A lone tryptophan sits on a strand of the target, a protein phosphatase 1 regulatory subunit pprA-like protein from rosids (the sequence may cover just one domain). The binder is a nanobody, numbered sequentially along its chain rather than by an antibody scheme. Every structure and binding effect described here is computed, not measured.

Target: MQGCVALEELYLSHNGITKMEGLSSLVNLRVLDVSSNKLTSVDDIANLTQLEDLWLNDNQIQSLEGFAEAVAGSREKLTTIYLENNPCAKLPNYTAILREIFPNVQQVDSSVFS

Starting nanobody: DVQLVESGGGLVQPGGSLRLSCAASESISGIRLMAWYRQGPGEQRELVAVISSIGYIYYADSVKGRFTISRDNAKNMVYLLMSNLRPEDTAVYYCNRQAREPWGQGTQVTVSS

Co-folded model of the target and the binder:
């Protein structure tokens, strides 16, 4: 358990992952990359409070329904999120919804605010 | 704070190439994410490419296949190799730690015939 808890960066891009699991114990994660997988939802990370960078781009996430709850732990600290190339990225007000979910976010996909 | 100095910009013809450099004032080996951004005339700054400390790379769609980001932790350098340049690549290019203040002066790239 010691090694898992100490982990600050996890890169799982391009692994064919269909479900996020086994992540809830990684409480020190600051960077999580699950881009380019086959995810349809975001799971198992609601308790991660140290996340600064979250990479979910190039998956199959259909909507932002329930997303705020799925990432609740990182609401205040997250500064960068990649969620482009998911069906949810075509929603009206997509960027505005993400900025409401993460009030301190400084970058959504390639867009930098301020 | 790490000071980052961009260089290598210039005037090039469409289809040309440039290599941008970013010199860091201190070790970047502990910096998880390094990135290049650009800002065209009258535009908002946008992400171009990111490279992680372990070599994972992301490119904006507009540059994928034409640009290559790399980092040399031993030399405290980050690079952006730009190939097949287009007029729309004209911008001031910035190196940064994922959009964190302060920003450097940048280096101007101008692509015109």
């Amino acid at each position: 358990m010691q090694g898992c808890v100490a982990l600050e960066e996890l890169y799982l891009s391009h692994n064919g992952i269909t479900k996020m699991e086994g992540l809830s114990s990684l409480v020190n994660l600051r960077v999580l990359d699950v881009s380019s997988n086959k995810l349809t939802s975001v799971d198992d990370i609601a308790n991660l409070t140290q996340l600064e960078d979250l990479w979910l781009n190039d998956n199959q996430i259909q909507s932002l329904e329930g997303f705020a709850e799925a990432v609740a732990g990182s609401r205040e600290k997250l500064t960068t999120i990649y969620l482009e190339n998911n069906p949810c990225a075509k929603l009206p007000n997509y960027t505005a919804i993400l900025r409401e979910i993460f009030p301190n976010v400084q970058q959504v996909d390639s867009s930098v605010f301020s | 704070d790490v000071q980052l100095v961009e260089s290598g910009g210039g005037l090039v013809q469409p289809g040309g190439s440039l290599r941008l450099s970013c010199a860091a004032s201190e070790s970047i080996s502990g910096i998880r994410l390094m990135a290049w951004y650009r800002q065209g005339p009258g535009e908002q700054r946008e992400l171009v490419a990111v490279i992680s400390s372990i070599g994972y790379i992301y490119y904006a769609d507009s540059v994928k296949g034409r640009f290559t980001i790399s980092r040399d932790n031993a030399k405290n350098m980050v690079y952006l190799l730009m190939s097949n340049l287009r007029p729309e690549d004209t911008a001031v290019y910035y190196c940064n730690r994922q959009a964190r203040e302060p920003w450097g002066q940048g280096t101007q790239v101008t692509v015109s015939s």

Each variant carries replacements in the binder and is compared with the parent, the best design so far. The first parent has no reliable modelled position on the target.

What happens to binding when the binder carries V50M+S52F, at two CDR2 positions with no established contacts? It probably deteriorates. The larger hydrophobic side chains yield no dependable complex, so there are no contacts to explain why.

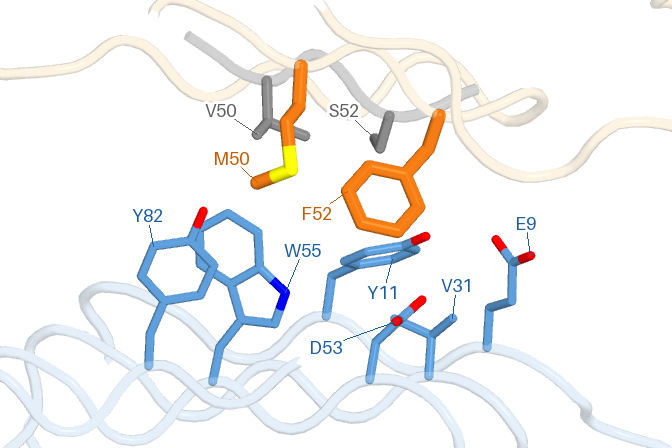
V50M+S52F near the target's Tyr11, Trp55 and Tyr82, with old side chains gray, new ones orange and target residues blue. These views use one predicted model apiece and draw its polar contacts as dashes; some don't hold up in repeat predictions, and the text doesn't count them.

What is the net effect of R32Y+R100F, which turns arginines in CDR1 and CDR3, neither with a known partner, into aromatics? A predicted net loss. The binder still finds no settled position, and shedding positive charge may be unhelpful against an acidic target.

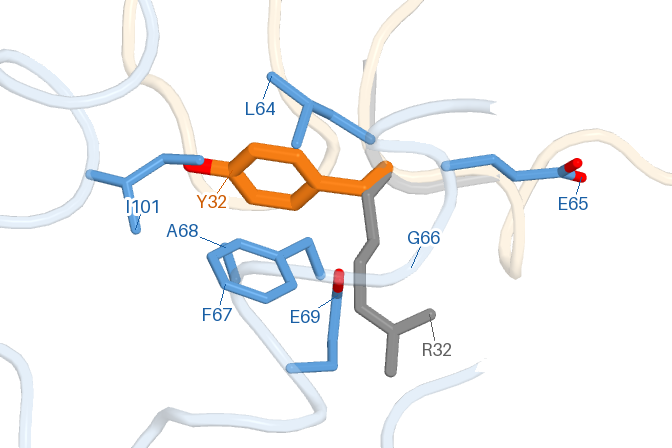
R32Y near the target's Glu65, Phe67 and Glu69, with the old binder laid onto the new pose.

Is there any benefit from R32K+L33F, at CDR1 neighbours that likewise lack defined contacts? Yes, a predicted benefit, and this variant becomes the parent. A credible complex appears: Lys32 forms a salt bridge with the target's Glu9, while Phe33 rests against its Tyr11, Val31 and Trp55. A positive charge beside an aromatic ring plausibly suits an acid beside a hydrophobic patch.

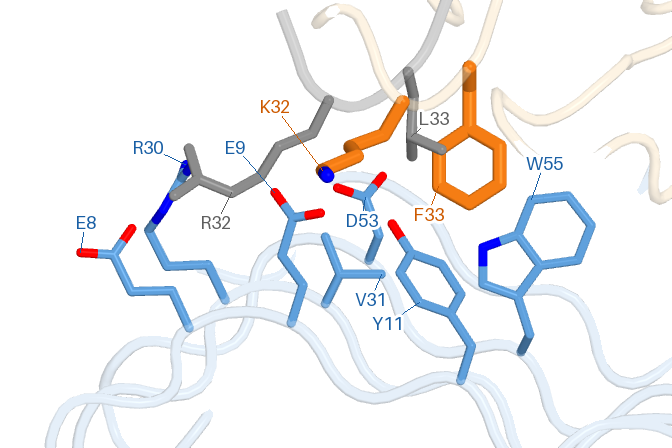
R32K+L33F with the target's Glu9, Tyr11, Val31 and Trp55.

How does binding respond to I31G+S53G, which strips two side chains that make no lasting contact with the target? It probably weakens, and the complex is no longer placed reliably. The contacts offer no explanation, though glycines can loosen loops.

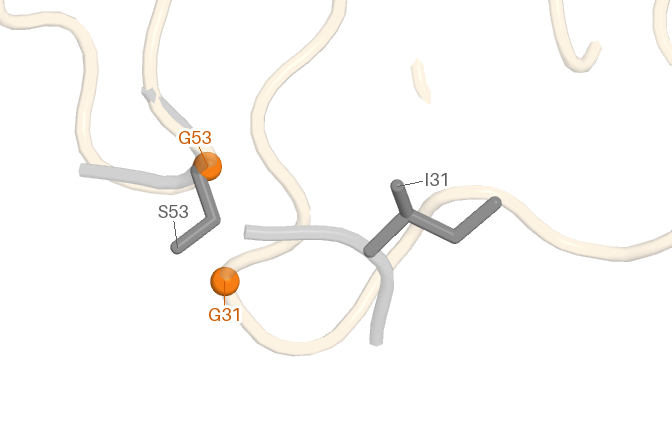
I31G+S53G, with the variant laid onto the earlier design's pose and no target residue near enough to draw.

Where does K32R+E101G leave binding, given that Lys32 pairs with the target's Glu9 and the binder's Glu101 has no regular partner? With a predicted net gain, and both replacements carry forward. Arg32 bridges the target's Glu8 and Glu9, despite lying near its Arg30. The binder's Arg100 gains a hydrogen bond to the target's Thr79, while its Tyr37 slips off the target's Gln107. Arginine's broader reach may help, as may the removal of an acid.

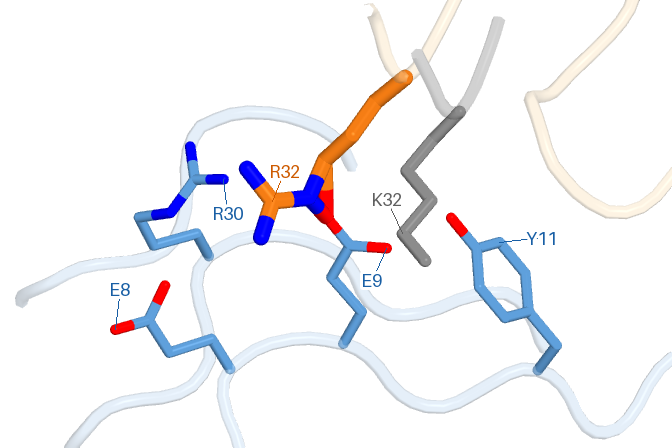
K32R with the target's Glu8, Glu9 and Arg30.

Does anything come of F33P+I54L, where Phe33 lies against the target's Val31 and Trp55, and Ile54 against its Tyr11? No predicted benefit and no harm, so the parent stays. Pro33 and Leu54 keep those same partners, suggesting that other nonpolar shapes can serve. Nearby, the binder's Arg32 trades its salt bridge to the target's Glu9 for a backbone hydrogen bond.

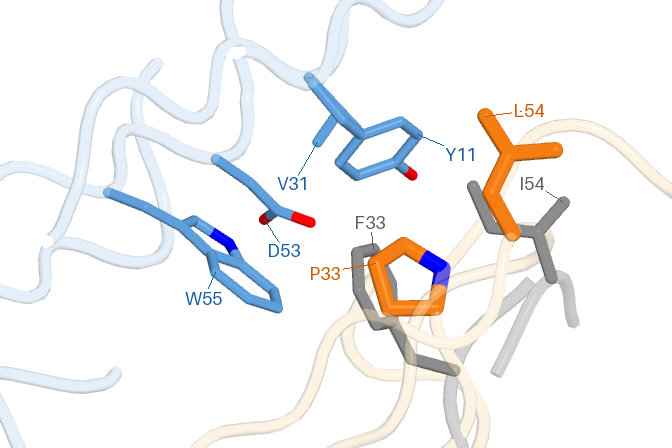
F33P+I54L with the target's Tyr11, Val31 and Trp55.

What happens with V50F+Y56R+Y58F+Q98L? In the parent, Val50, Tyr56 and Tyr58 all touch the target's Trp55, and Tyr56, Tyr58 and Gln98 hydrogen-bond to its Ser35, Glu84 and Asp53/Tyr82, respectively. Binding probably deteriorates sharply, and no trustworthy complex remains. Phenylalanine and leucine cannot make side-chain hydrogen bonds, but the blame cannot be divided among four replacements.

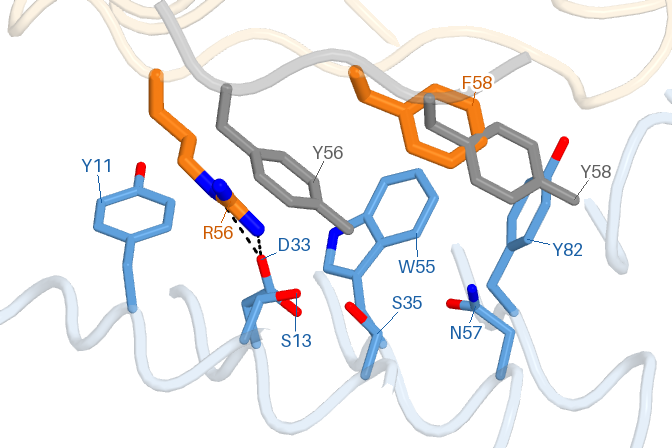
The Y56R and Y58F replacements with the target's Ser35, Trp55 and Tyr82.

What is the net effect of R32Y+Y58N, when Arg32 pairs with the target's Glu8 and Glu9, and Tyr58 lies on its Trp55 and Tyr82 while bonding to Glu84? A large predicted loss. The model cannot place this variant with confidence, perhaps because a charge and a broad ring vanish together.

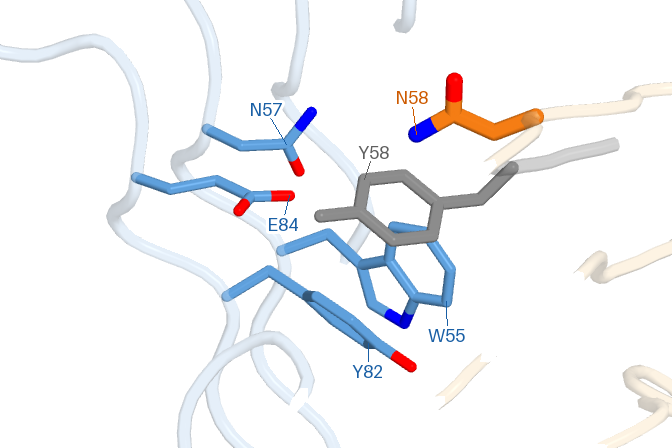
Y58N with the target's Trp55, Tyr82 and Glu84.

Is there any benefit from Y58D+R100T, which replaces that same tyrosine and an arginine engaging the target's Glu52, Asp53 and Thr79? None; it is predicted to be a serious liability. No convincing complex forms. In the parent's arrangement, Asp58 would face the target's Glu84 with like charge, and Thr100 could make no salt bridge.

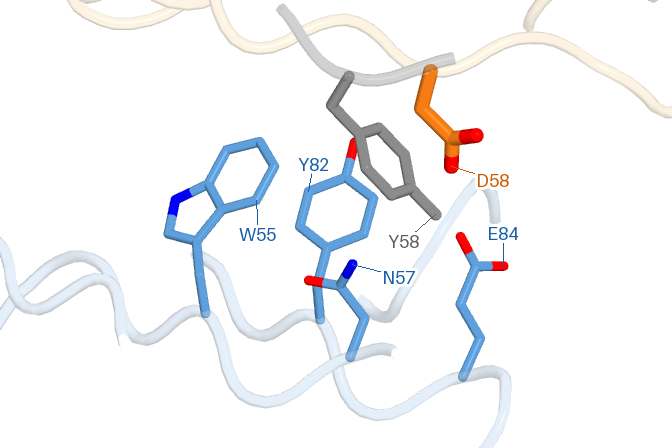
Y58D with the target's Trp55, Tyr82 and Glu84.

What becomes of binding with I31G+S52P+S53G+Q98H? Of the old residues, only Gln98 has steady contacts, hydrogen bonds to the target's Asp53 and Tyr82. Binding probably improves, and all four replacements pass to the new parent. Gly31 and Phe33 now make backbone hydrogen bonds to the target's Tyr11, and Pro52 nestles against it. His98 only grazes the target's Glu52, and Arg32 lets go of the target's Glu9. The two glycines fared worse on their own in an earlier parent, so context seems to matter; proline may help set the loop's shape.

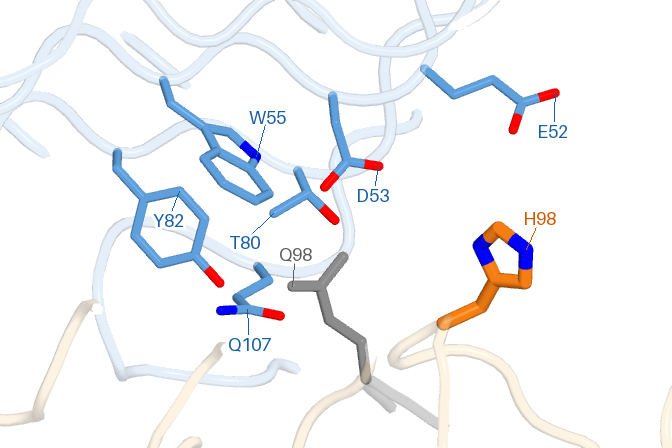
Q98H with the target's Glu52, Asp53 and Tyr82.

What does I28L+G30S amount to, at two CDR1 positions that make no sustained contact? A predicted net gain, making this the parent. Neither new residue engages the target, but the binder's Arg32 recovers its salt bridge with the target's Glu9 as Gly31 gives up its hydrogen bond. The effect is presumably indirect, through the loop's shape.

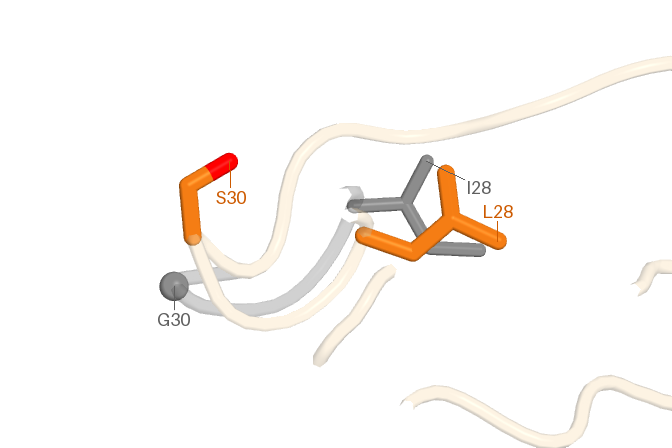
I28L+G30S, with no target residue close enough to draw.

Does the binder profit from Y56E+R100D? Tyr56 now sits against the target's Ser13 and His14, and Arg100 engages its Glu52, Thr79 and Gln106. No, predicted binding falls steeply, and the complex loses its defined arrangement. Repulsion is a likely cause, since two acids arrive at an acidic surface, one in place of a salt-bridging arginine.

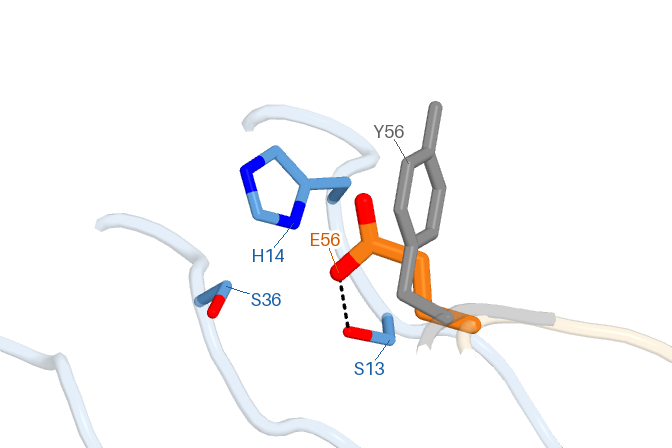
Y56E with the target's Ser13, His14 and Ser36.

What happens when those same residues, with the same partners, become Y56T+R100K? Binding probably deteriorates a great deal. Thr56 hydrogen-bonds to the target's Ser13 and His14, and Lys100 keeps the bridge to its Glu52 but misses Thr79 and Gln106. The binder's Arg32 and Arg97 both lose the target's Glu9, and Phe33 loses its hydrogen bond. Keeping the charge is apparently not enough to hold the wider interface together.

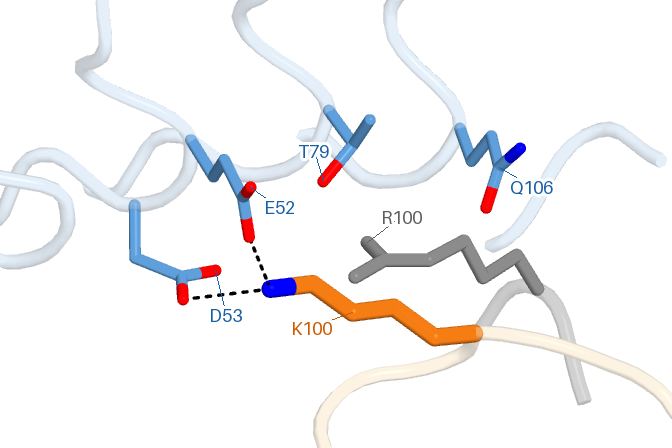
R100K with the target's Glu52, Thr79 and Gln106.

What is the net result of P52S+H98K+A99G+R100K? Pro52 touches the target's Tyr11, His98 brushes its Glu52 and Asp53, Ala99 meets its Val112, and Arg100 holds its Glu52, Thr79 and Gln106. A heavy predicted loss, with no reliable complex. Extra positive charge does not rescue the variant, which may suffer from lost packing, looser loops or the missing arginine.

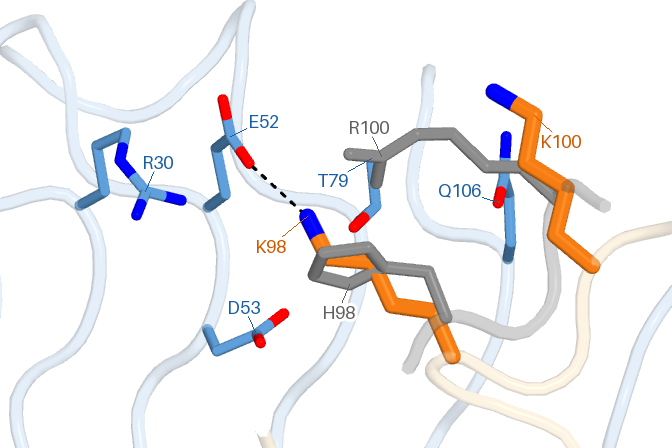
The H98K and R100K replacements with the target's Glu52, Asp53 and Gln106.

Is anything gained from F33Y+Y56I+Y58F+R97K? Phe33 covers the target's Val31, Asp53 and Trp55, Tyr56 touches its Ser13 and His14, Tyr58 bonds to its Glu84, and Arg97 pairs with its Glu9. Nothing; the set is a major predicted liability, leaving the binder's position uncertain. Even mild substitutions can add up. Phe58 lacks the hydroxyl that bonds to the target's Glu84, though that is only one suspect.

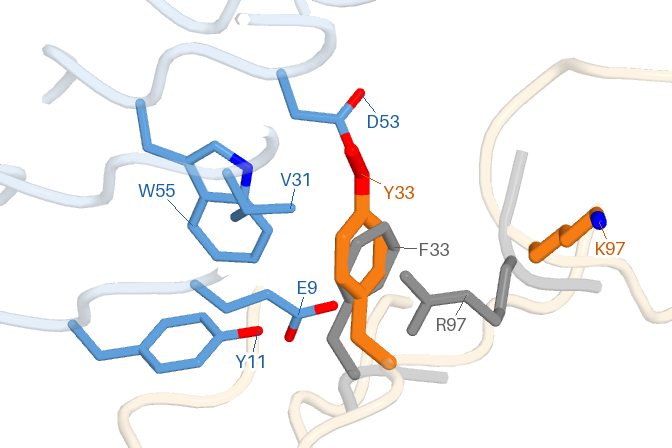
The F33Y and R97K replacements with the target's Glu9, Tyr11 and Trp55.

How does binding fare with R32K+Y56Q, when Arg32 bridges the target's Glu8 and Glu9, and Tyr56 lies on its Ser13 and His14? It probably stays level, and the parent is kept. Lys32 still pairs with the target's Glu9, and Gln56 hydrogen-bonds to its Ser13 and His14. This suggests that neither the Glu8 bridge nor a ring at binder position 56 is essential.

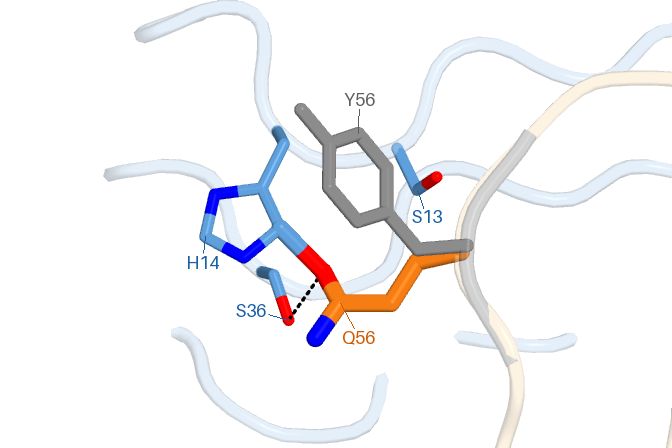
Y56Q with the target's Ser13, His14 and Ser36.

What is the net effect of G31N+I57A, where Gly31 skims the target's Glu9 and Tyr11, and Ile57 has no steady partner? A predicted net gain, and both replacements are kept. Asn31 touches just as lightly, and Ala57 stays clear. The binder's Pro52, however, now reaches the target's Trp55, while Tyr56 eases off the target's Ser13. A small shift in seating may account for the gain.

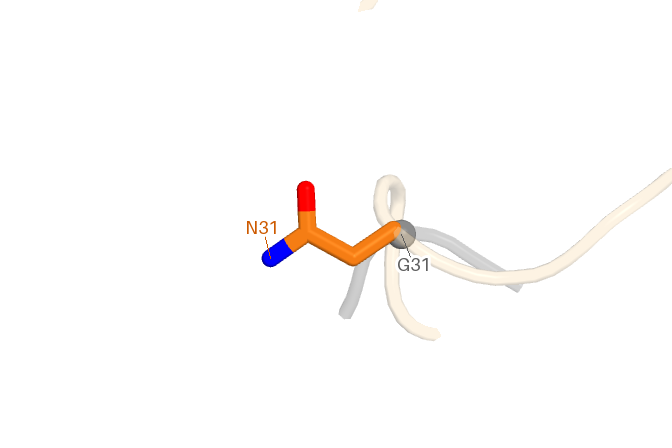
G31N, with no target residue within drawing range.

Is there any benefit from Y56R+Y58G, with Tyr56 on the target's His14 and Tyr58 against its Asn57, Tyr82 and Glu84? None; predicted binding is far poorer, and the complex becomes indefinite. Glycine leaves nothing to replace Tyr58's packing or hydrogen bond, although Arg56 may share the blame.

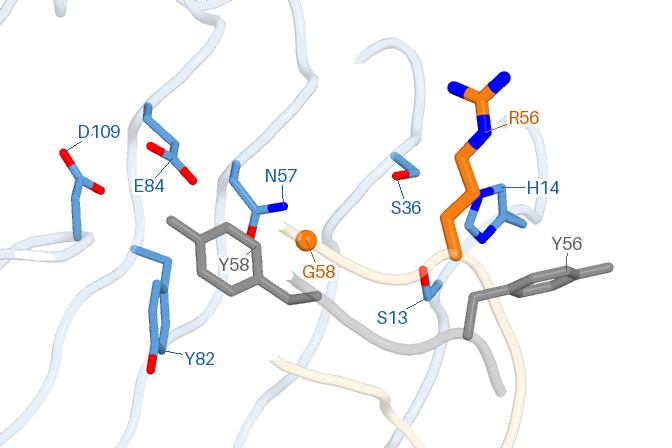
Y56R+Y58G with the target's His14, Asn57, Tyr82 and Glu84.

What happens with R32Y+H98N, when Arg32 pairs with the target's Glu9 and His98 only just reaches its Glu52? Binding probably deteriorates markedly. Tyr32 lies against the target's Tyr11 and Asn98 hydrogen-bonds to its Tyr82, but the position 32 salt bridge is gone. Phe33 also loses its hydrogen bond, and Pro52 parts from the target's Tyr11 and Trp55. The new contacts seem a poor exchange for the old.

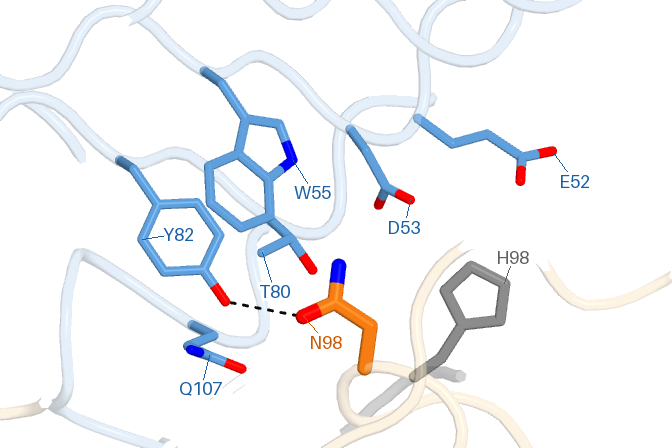
H98N with the target's Glu52, Asp53 and Tyr82.

The best design overall is the G31N+I57A variant, which has a confidently modelled interface and is predicted to bind far better than the start. Altogether it carries I28L+G30S+I31N+L33F+S52P+S53G+I57A+Q98H+E101G.

Final nanobody: DVQLVESGGGLVQPGGSLRLSCAASESLSSNRFMAWYRQGPGEQRELVAVIPGIGYAYYADSVKGRFTISRDNAKNMVYLLMSNLRPEDTAVYYCNRHARGPWGQGTQVTVSS

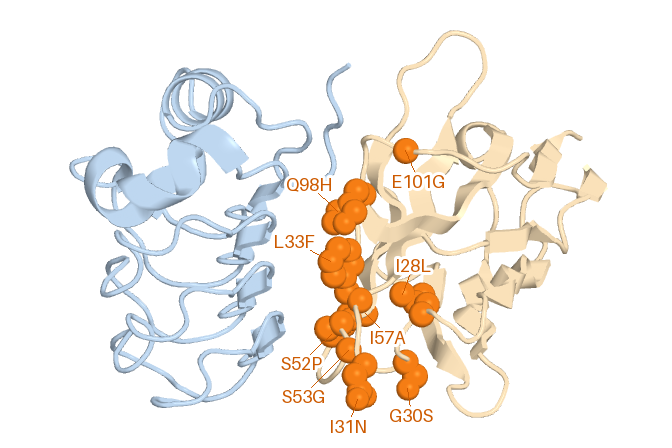
The whole final complex, with the target pale blue, the binder pale orange and side chains that differ from the start as orange spheres.

The predictions favor a binder that covers the target's Tyr11, Val31 and Trp55 with nonpolar side chains, here Phe33, Val50 and Pro52. Beside that patch they favor positive charge facing the target's Glu9, supplied by Arg97 and by arginine or lysine at position 32. They also favor Tyr58, whose ring lies on the target's Asn57 and Tyr82 and whose hydroxyl reaches its Glu84, and Arg100, which in the final model rests on the target's Gln106. The binder's Tyr37, Leu47 and Ala99 extend the interface over the target's Gln107, Ser110 and Val112. Position 56 appears to accept tyrosine or glutamine against the target's His14, and loop residues with little direct contact are worth varying.

The predictions weigh against adding acids at the interface, putting tyrosine at position 32, or replacing Tyr58 or Arg100, even conservatively. Each of those changes came with other replacements, so these are recurring patterns rather than isolated effects.